# Tuning a minibinder against a putative pre-16S rRNA nuclease

The binder covers a patch of strands, flanked by a loop and by helices, on a putative pre-16S rRNA nuclease from the Parcubacteria group. Hydrophobic side chains occupy the middle of this surface, with polar and charged ones around them. All structures and binding effects described here are inferred by computation, not observed in experiments.

Target sequence: MKYLGIDYGRARVGISLSDVEGKIAFPHTVLANNSAEEIIDAVCLLVREEGVENVVLGEPQAILGMVRDVREEIENFGKNLASRCPAKVHFEDEMFTTKIAEMHSKENSDASAAALILQSFLDKRNRVQ

Starting binder sequence: QPPKYSKEEFEELMEEYTKGSSEKEKEKQKKYFDRAYEFEKENKEMLKLMFDKLKELAKEANQ

Structure prediction before any mutation:
Amino acid sequence: MKYLGIDYGRARVGISLSDVEGKIAFPHTVLANNSAEEIIDAVCLLVREEGVENVVLGEPQAILGMVRDVREEIENFGKNLASRCPAKVHFEDEMFTTKIAEMHSKENSDASAAALILQSFLDKRNRVQ
Amino acid sequence: QPPKYSKEEFEELMEEYTKGSSEKEKEKQKKYFDRAYEFEKENKEMLKLMFDKLKELAKEANQ
């Protein structure tokens, strides 16, 4: 069962992929966010090409000083993605928000953040088995 | 002593984790592992996390 992780930002979107067994997450690419429509198209293409069944979208907590508008933007992106893409969309509550924020402060780290988001989701799901 | 988190060590762990997979699946996963290493080669903290997870998975696959 293969997964795709998303770190959705206003300027850039980080993408990660799992192995075929959904055990380990890898950074994959960073997309420029020129429009949500272009990002949805790119993600849907990856979902089809890679045989992804599940998409994990990070949802940062308000404790990072994030305003409600940014959270709503991420939730709207997730809803629109789910309506257009055949994969199931999950939201990952970012328990590691401090580490992810530190990752974003480093250059070219958006795909790394997407991998941390996805890995956190996979670790929780695999531990329950 | 070899450098920590070298590409060679990463490749060895990946081979160990995927040794039960078909050759087609090994080739596909090798591409993802190589891409991931190139993204993170300057990020020691992320390499450590990836290595630790891959070591764990490789150990489990050999049980």
């Amino acid at each position: 069962m293969k997964y795709l992780g998303i770190d959705y930002g206003r300027a850039r979107v980080g993408i990660s992929l799992s192995d075929v067994e959904g055990k380990i997450a890898f950074p994959h690419t960073v997309l420029a966010n020129n429009s949500a429509e272009e990002i949805i198209d790119a993600v849907c293409l990856l979902v089809r090409e890679e045989g992804v069944e599940n998409v994990v979208l990070g949802e940062p907590q308000a404790i990072l000083g994030m305003v409600r508008d940014v959270r709503e933007e991420i939730e709207n992106f997730g809803k629109n993605l789910a309506s257009r893409c055949p994969a199931k969309v999950h939201f990952e509550d970012e328990m590691f928000t401090t580490k992810i924020a530190e990752m974003h402060s480093k250059e070219n780290s958006d795909a790394s953040a997407a991998a941390l988001i996805l890995q956190s989701f996979l670790d929780k799901r695999n531990r329950v088995q | 002593q070899p450098p920590k988190y070298s590409k060679e060590e990463f490749e060895e762990l990946m081979e160990e984790y995927t040794k039960g997979s078909s050759e087609k699946e090994k080739e596909k996963q090798k591409k993802y592992f190589d891409r991931a290493y190139e993204f993170e080669k300057e990020n020691k903290e992320m390499l450590k996390l990836m290595f630790d997870k891959l070591k764990e998975l490789a150990k489990e696959a050999n049980q």

The 63-residue binder has three helices. Helix 1 reaches target D19, helix 2 crosses target F26, P27 and H28, and helix 3 lies against target I24, L116 and Q119. Each mutant is built from and compared with the running best, initially the starting binder.

## 1. Y to N at position 17 and K to Y at position 28

From what the model says, this pair likely diminishes binding greatly. In helix 1, N17 loses the packing and hydrogen bond that tyrosine makes with target D19. In helix 2, Y28 removes a positive charge near target K2, rests against target K2 and V20, and hydrogen bonds to the backbone of target S18. The loss may outweigh these gains, but neither substitution is tested alone. Both are discarded.

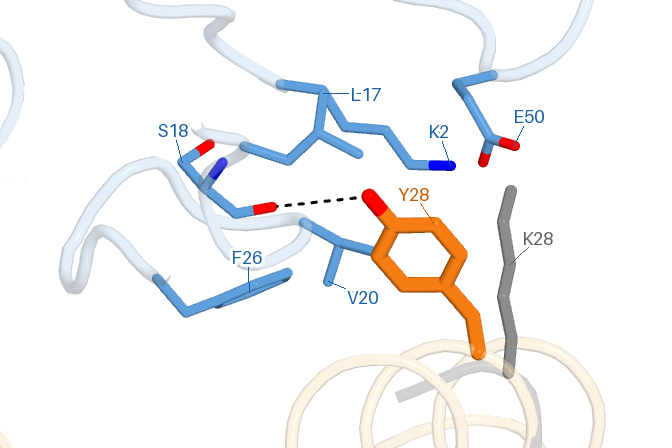
K to Y at position 28, with the old side chain gray, the new one orange, and target residues including K2, S18 and V20 blue. In every panel, a dashed line is a polar contact in that particular model; the text counts only contacts that most of the models share.

## 2. F to L at position 33

The binder bearing L33 is predicted to stick to the target better than the running best. Phenylalanine in helix 2 packs against target F26, which leucine only grazes. Binder M14 now reaches that ring, and binder M46 and M50 meet target P27 as binder F39 leaves it. The smaller side chain may let its neighbors settle closer. L33 is carried forward.

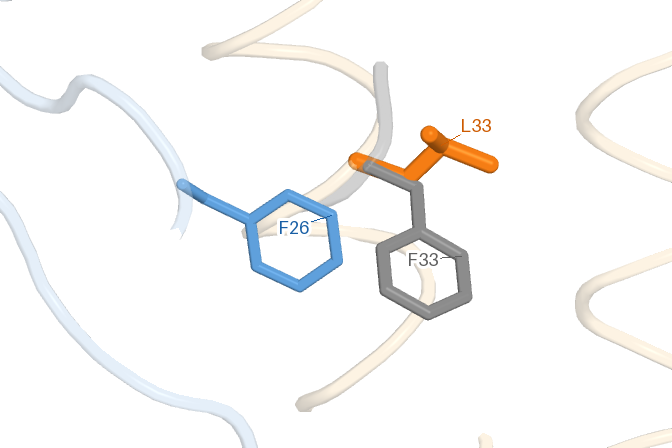
F to L at position 33, beside target F26.

## 3. Y to F at position 32

When this substitution is modeled, the complex is destabilized. Removing the hydroxyl from this helix 2 residue ends its hydrogen bonds to target K2 and E50, while the ring adds contacts with target L17 and S18. Binder M46 and M50 leave target P27, and binder A36 and F39 meet it. The contacts do not reveal which change is costly. Y32 stays.

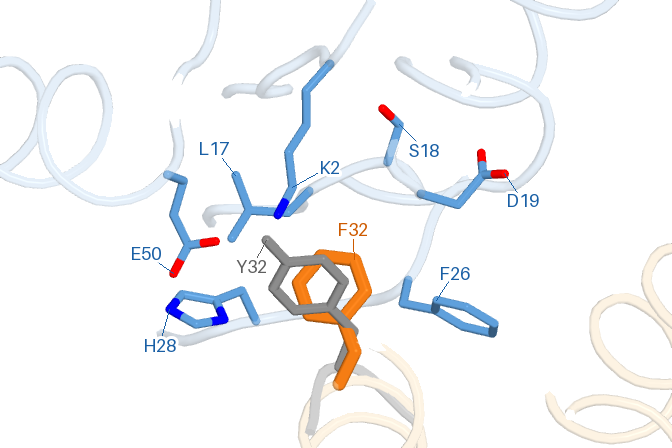
Y to F at position 32, near target K2, L17, F26 and E50.

## 4. E to F at position 45 and L to Y at position 49

This mutant is expected to roughly keep the affinity of the running best. In helix 3, F45 removes a negative charge near target E102 and lies against target K99. Y49 reaches target L116 and Q119, where leucine only brushes L116. The extra contacts bring no evident benefit, and neither substitution is kept.

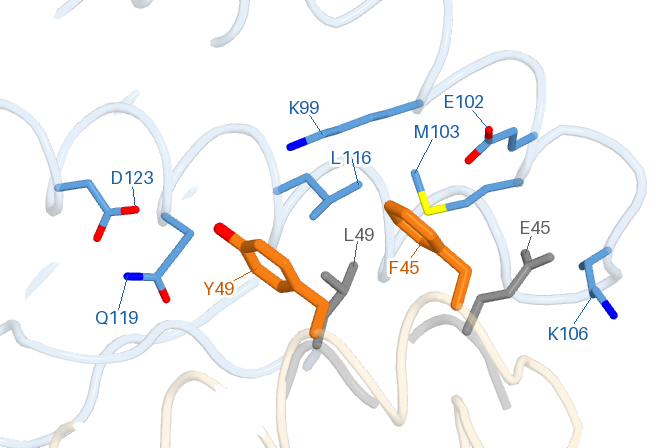
E to F at position 45 and L to Y at position 49, near target K99, E102, L116 and Q119.

## 5. F to L at position 39

According to the model, this substitution likely enhances binding. The helix 2 phenylalanine touches target H28, T29, N108 and A111, whereas leucine sits on target P27 and H28. Binder N43 gains a hydrogen bond to target S112, although binder R35 loses one to target H28. Fit may matter more here than reach. L39 joins L33 in the running best.

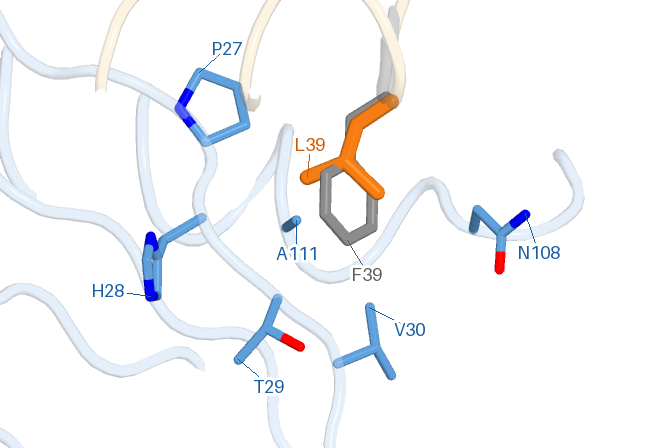
F to L at position 39, near target P27, H28, T29 and A111.

## 6. K to Q at position 28 and L to Q at position 57

The binder bearing both glutamines is predicted to hold the target about as well as the running best. Q28 replaces a like-charge pairing with a hydrogen bond to target K2. In helix 3, Q57 preserves leucine's contacts with target K23 and I24. The effects could be small or could cancel, and neither substitution is retained.

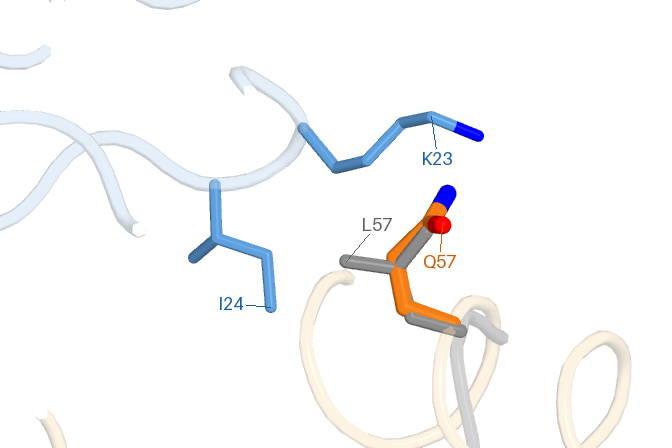
L to Q at position 57, beside target K23 and I24.

## 7. E to H at position 40 and L to K at position 57

When this pair is modeled, the complex is strongly destabilized. In helix 2, H40 gives up glutamate's hydrogen bond to target S112 for one to the backbone of target P27. K57 leaves target K23 and forms a salt bridge with target D123. The binder shifts, and its M14 comes off target F26. New polar contacts apparently fail to compensate, though the blame cannot be assigned to either substitution. Both are dropped.

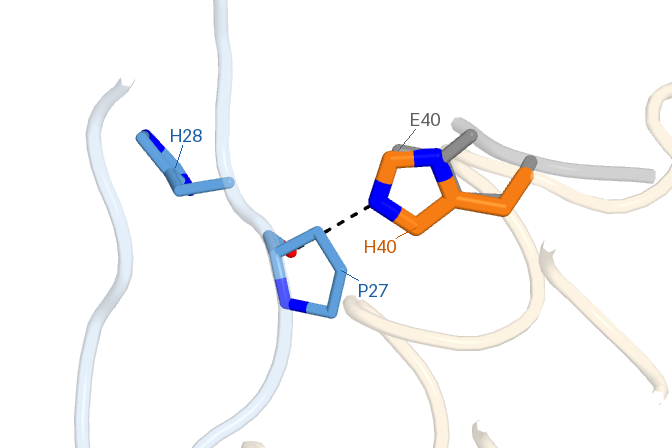
E to H at position 40, near target P27 and H28, with the old binder superimposed on the new pose.

## 8. E to P at position 25 and L to F at position 57

This mutant is expected to lose much of its affinity. In the running best, E25 skims target V20 and L57 rests on target K23 and I24. The mutant cannot be placed reliably, so its contacts are unknown. Proline lacks a backbone hydrogen bond donor and may disturb helix 2, or phenylalanine may crowd the target. Neither is kept.

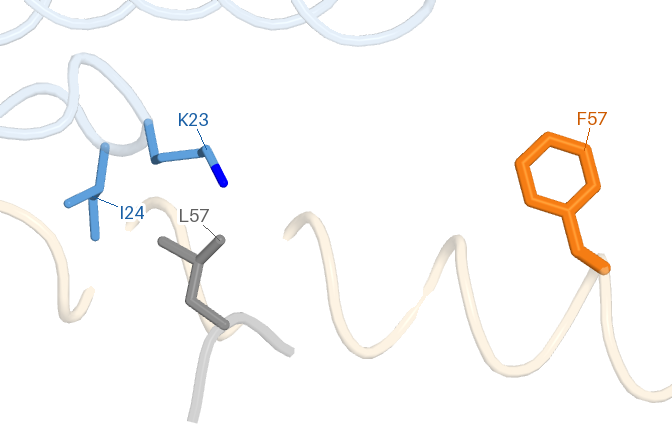
L to F at position 57, near target K23 and I24, with the mutant superimposed on the earlier pose.

## 9. Y to H at position 32

From what the model says, histidine likely has little effect on binding. It keeps a hydrogen bond to target E50 but loses the one to target K2, along with tyrosine's packing. Binder L33 moves against target F26, perhaps compensating. The running best is unchanged.

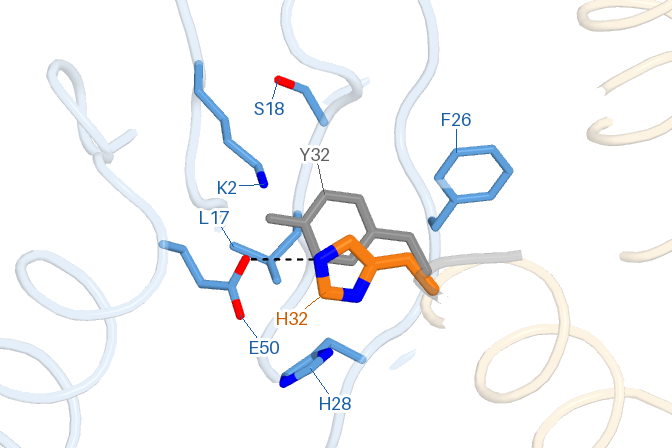
Y to H at position 32, near target K2, F26 and E50.

## 10. L to M at position 39

The binder bearing M39 is computed to stick about as well as the running best. Methionine preserves the contacts with target P27 and H28 and adds target A111. Either aliphatic side chain seems to suit this spot, and L39 stays.

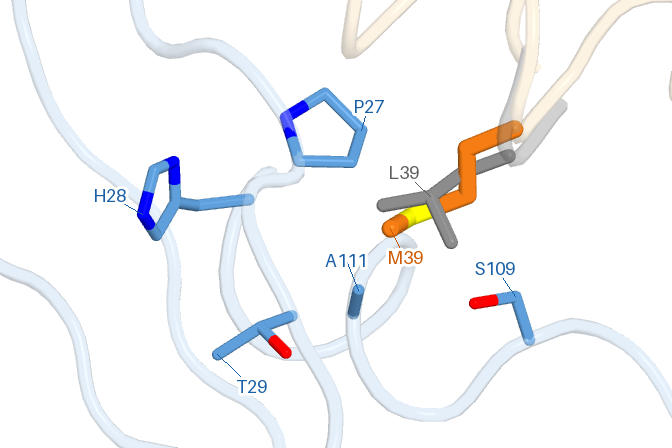
L to M at position 39, near target P27, H28 and A111.

## 11. Y to A at position 32

When alanine is modeled here, the complex is essentially unaffected. Both of tyrosine's hydrogen bonds vanish, leaving only a faint contact with target F26. Those bonds therefore appear dispensable, and their loss alone cannot explain the setback with phenylalanine. A32 is not adopted.

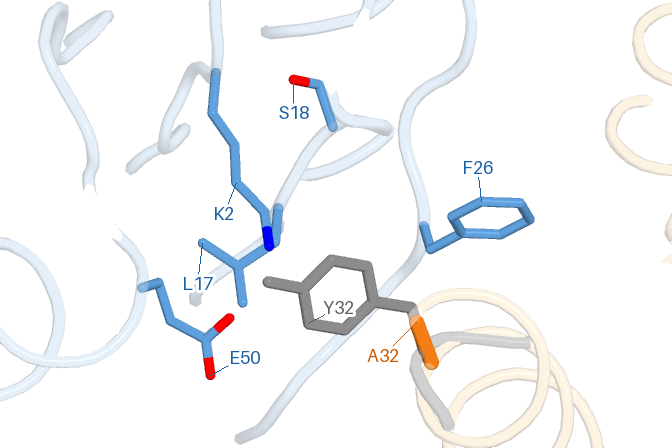
Y to A at position 32, near target K2, L17, F26 and E50.

## 12. A to E at position 36

The E36 mutant is predicted to suffer a large loss of affinity. Alanine in helix 2 sits directly against target F26, and no dependable arrangement emerges with glutamate. Plausibly, the longer side chain lacks room, and its charge is costly to bury on a hydrophobic surface. A36 stays.

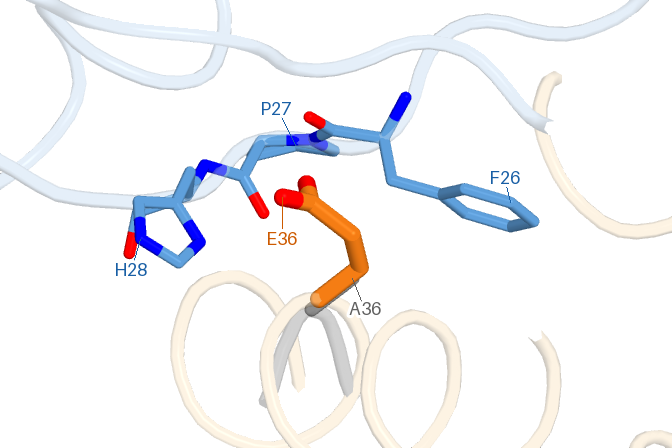
A to E at position 36, near target F26, P27 and H28, with the mutant superimposed on the earlier pose.

## 13. L to F at position 49

The model suggests that this substitution leaves binding about the same. Leucine lightly touches target K99 and L116, while phenylalanine lies against target L116 and Q119. As in mutant 4, a ring adds contact without a clear reward. L49 remains.

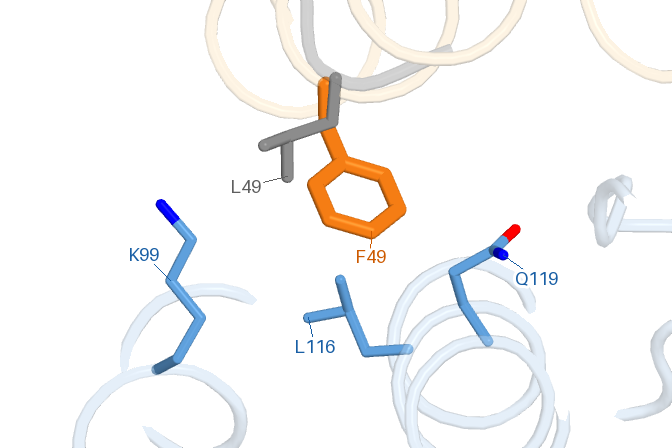
L to F at position 49, near target K99, L116 and Q119.

## 14. L to M at position 49

The binder bearing M49 is predicted to grip the target about as well as the running best. Flexible methionine makes fuller contact with target L116, but that contact seems to contribute little. It is not carried forward.

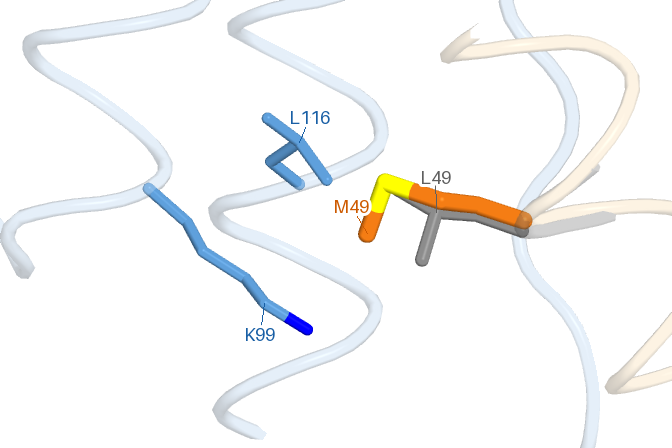
L to M at position 49, beside target K99 and L116.

## 15. L to K at position 49

When lysine is modeled, the stability of the complex hardly changes. It too leans on target L116, presumably through its hydrocarbon stem. Tolerance of aromatic, aliphatic and charged residues suggests a partly exposed site at the rim. The running best keeps L49.

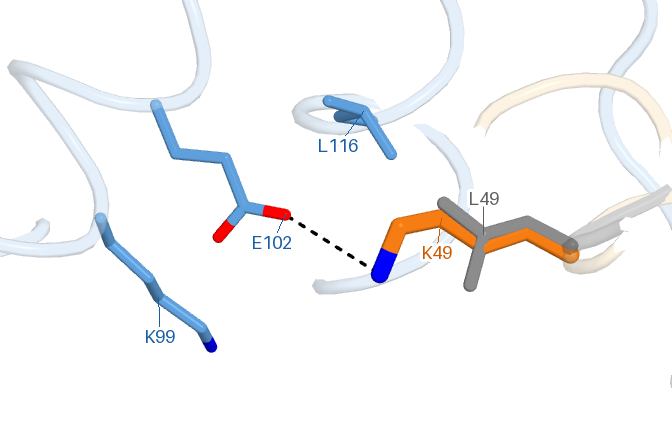
L to K at position 49, near target K99, E102 and L116.

## 16. L to V at position 54

The V54 mutant is expected to lose affinity for the target. Both side chains touch target I24 from helix 3, so the contacts offer no clear explanation. Valine is shorter and less favorable in helices, and either property could matter. L54 stays.

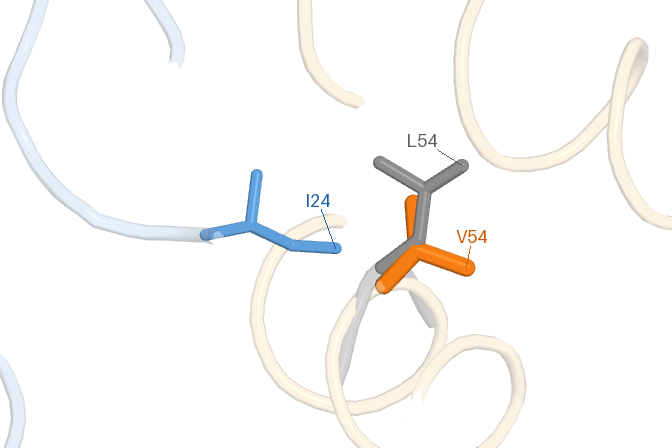
L to V at position 54, beside target I24.

## 17. Q to N at position 29 and Y to I at position 32

From what the model says, this helix 2 pair likely enhances binding. N29 keeps glutamine's contact with target D19 and adds target V20, hydrogen bonding to its backbone. I32 retains only tyrosine's contact with target F26, which binder L33 and M50 now join. Binder K28 moves from near target K2 onto target V20. A closer fit to the loop and hydrophobic center may explain the gain, but the credit belongs to the pair. Both are carried forward.

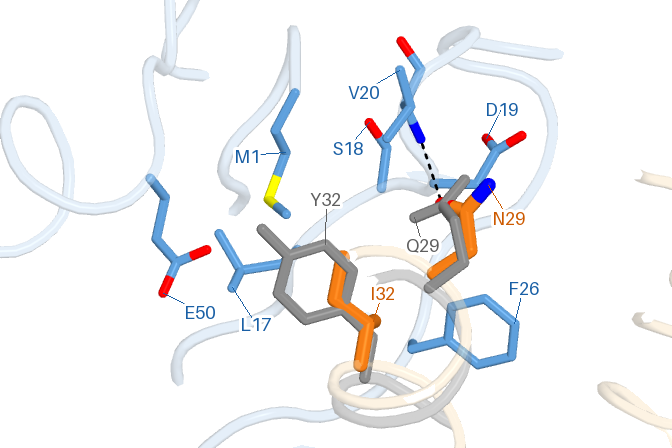
Q to N at position 29 and Y to I at position 32, near target D19, V20, F26 and E50.

## 18. N to D at position 29

The binder bearing D29 is predicted to stick about as well as the running best. Aspartate has nearly the same shape and preserves the packing and the hydrogen bond to the backbone of target V20. Its negative charge near target D19 carries no evident net cost. N29 stays.

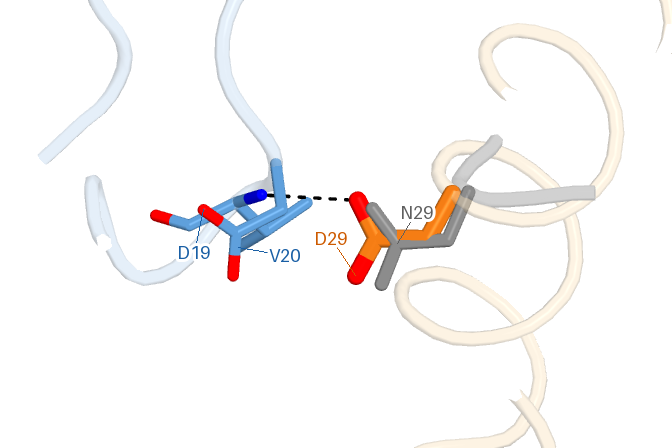
N to D at position 29, beside target D19 and V20.

## What the target wants from a binder

The best design is mutant 17, predicted to bind far better than the start. It carries Q to N at position 29, Y to I at position 32, and F to L at positions 33 and 39.

Final binder sequence: QPPKYSKEEFEELMEEYTKGSSEKEKEKNKKILDRAYELEKENKEMLKLMFDKLKELAKEANQ

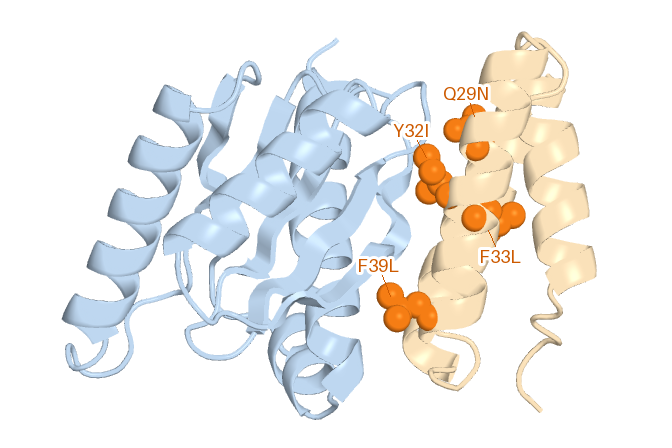
The final complex, with the target pale blue, the binder pale orange, and side chains that differ from the start as orange spheres.

The predictions favor a snug, largely aliphatic cover over target F26 and P27, supplied by binder M14, I32, L33, A36, L39, M46 and M50. Leucine is preferred to phenylalanine at positions 33 and 39, methionine also serves at 39, and small alanine suits 36. Against target I24, binder position 54 favors leucine over valine, with binder K53 and L57 alongside.

Polar contacts surround this center in the favored design. Binder Y17 hydrogen bonds to target D19, binder R35 to target H28 and T29, and binder E40 and N43 to target S112, while binder K53 pairs with target D123. At position 29, either asparagine or aspartate reaches the backbone of target V20.

The predictions argue against glutamate at position 36 and phenylalanine at 32. They also disfavor N17 with Y28, H40 with K57, and P25 with F57, each judged only as a pair. Extra contact at position 49 earns little, so the modeled gains appear to come from how closely helix 2 fits the target.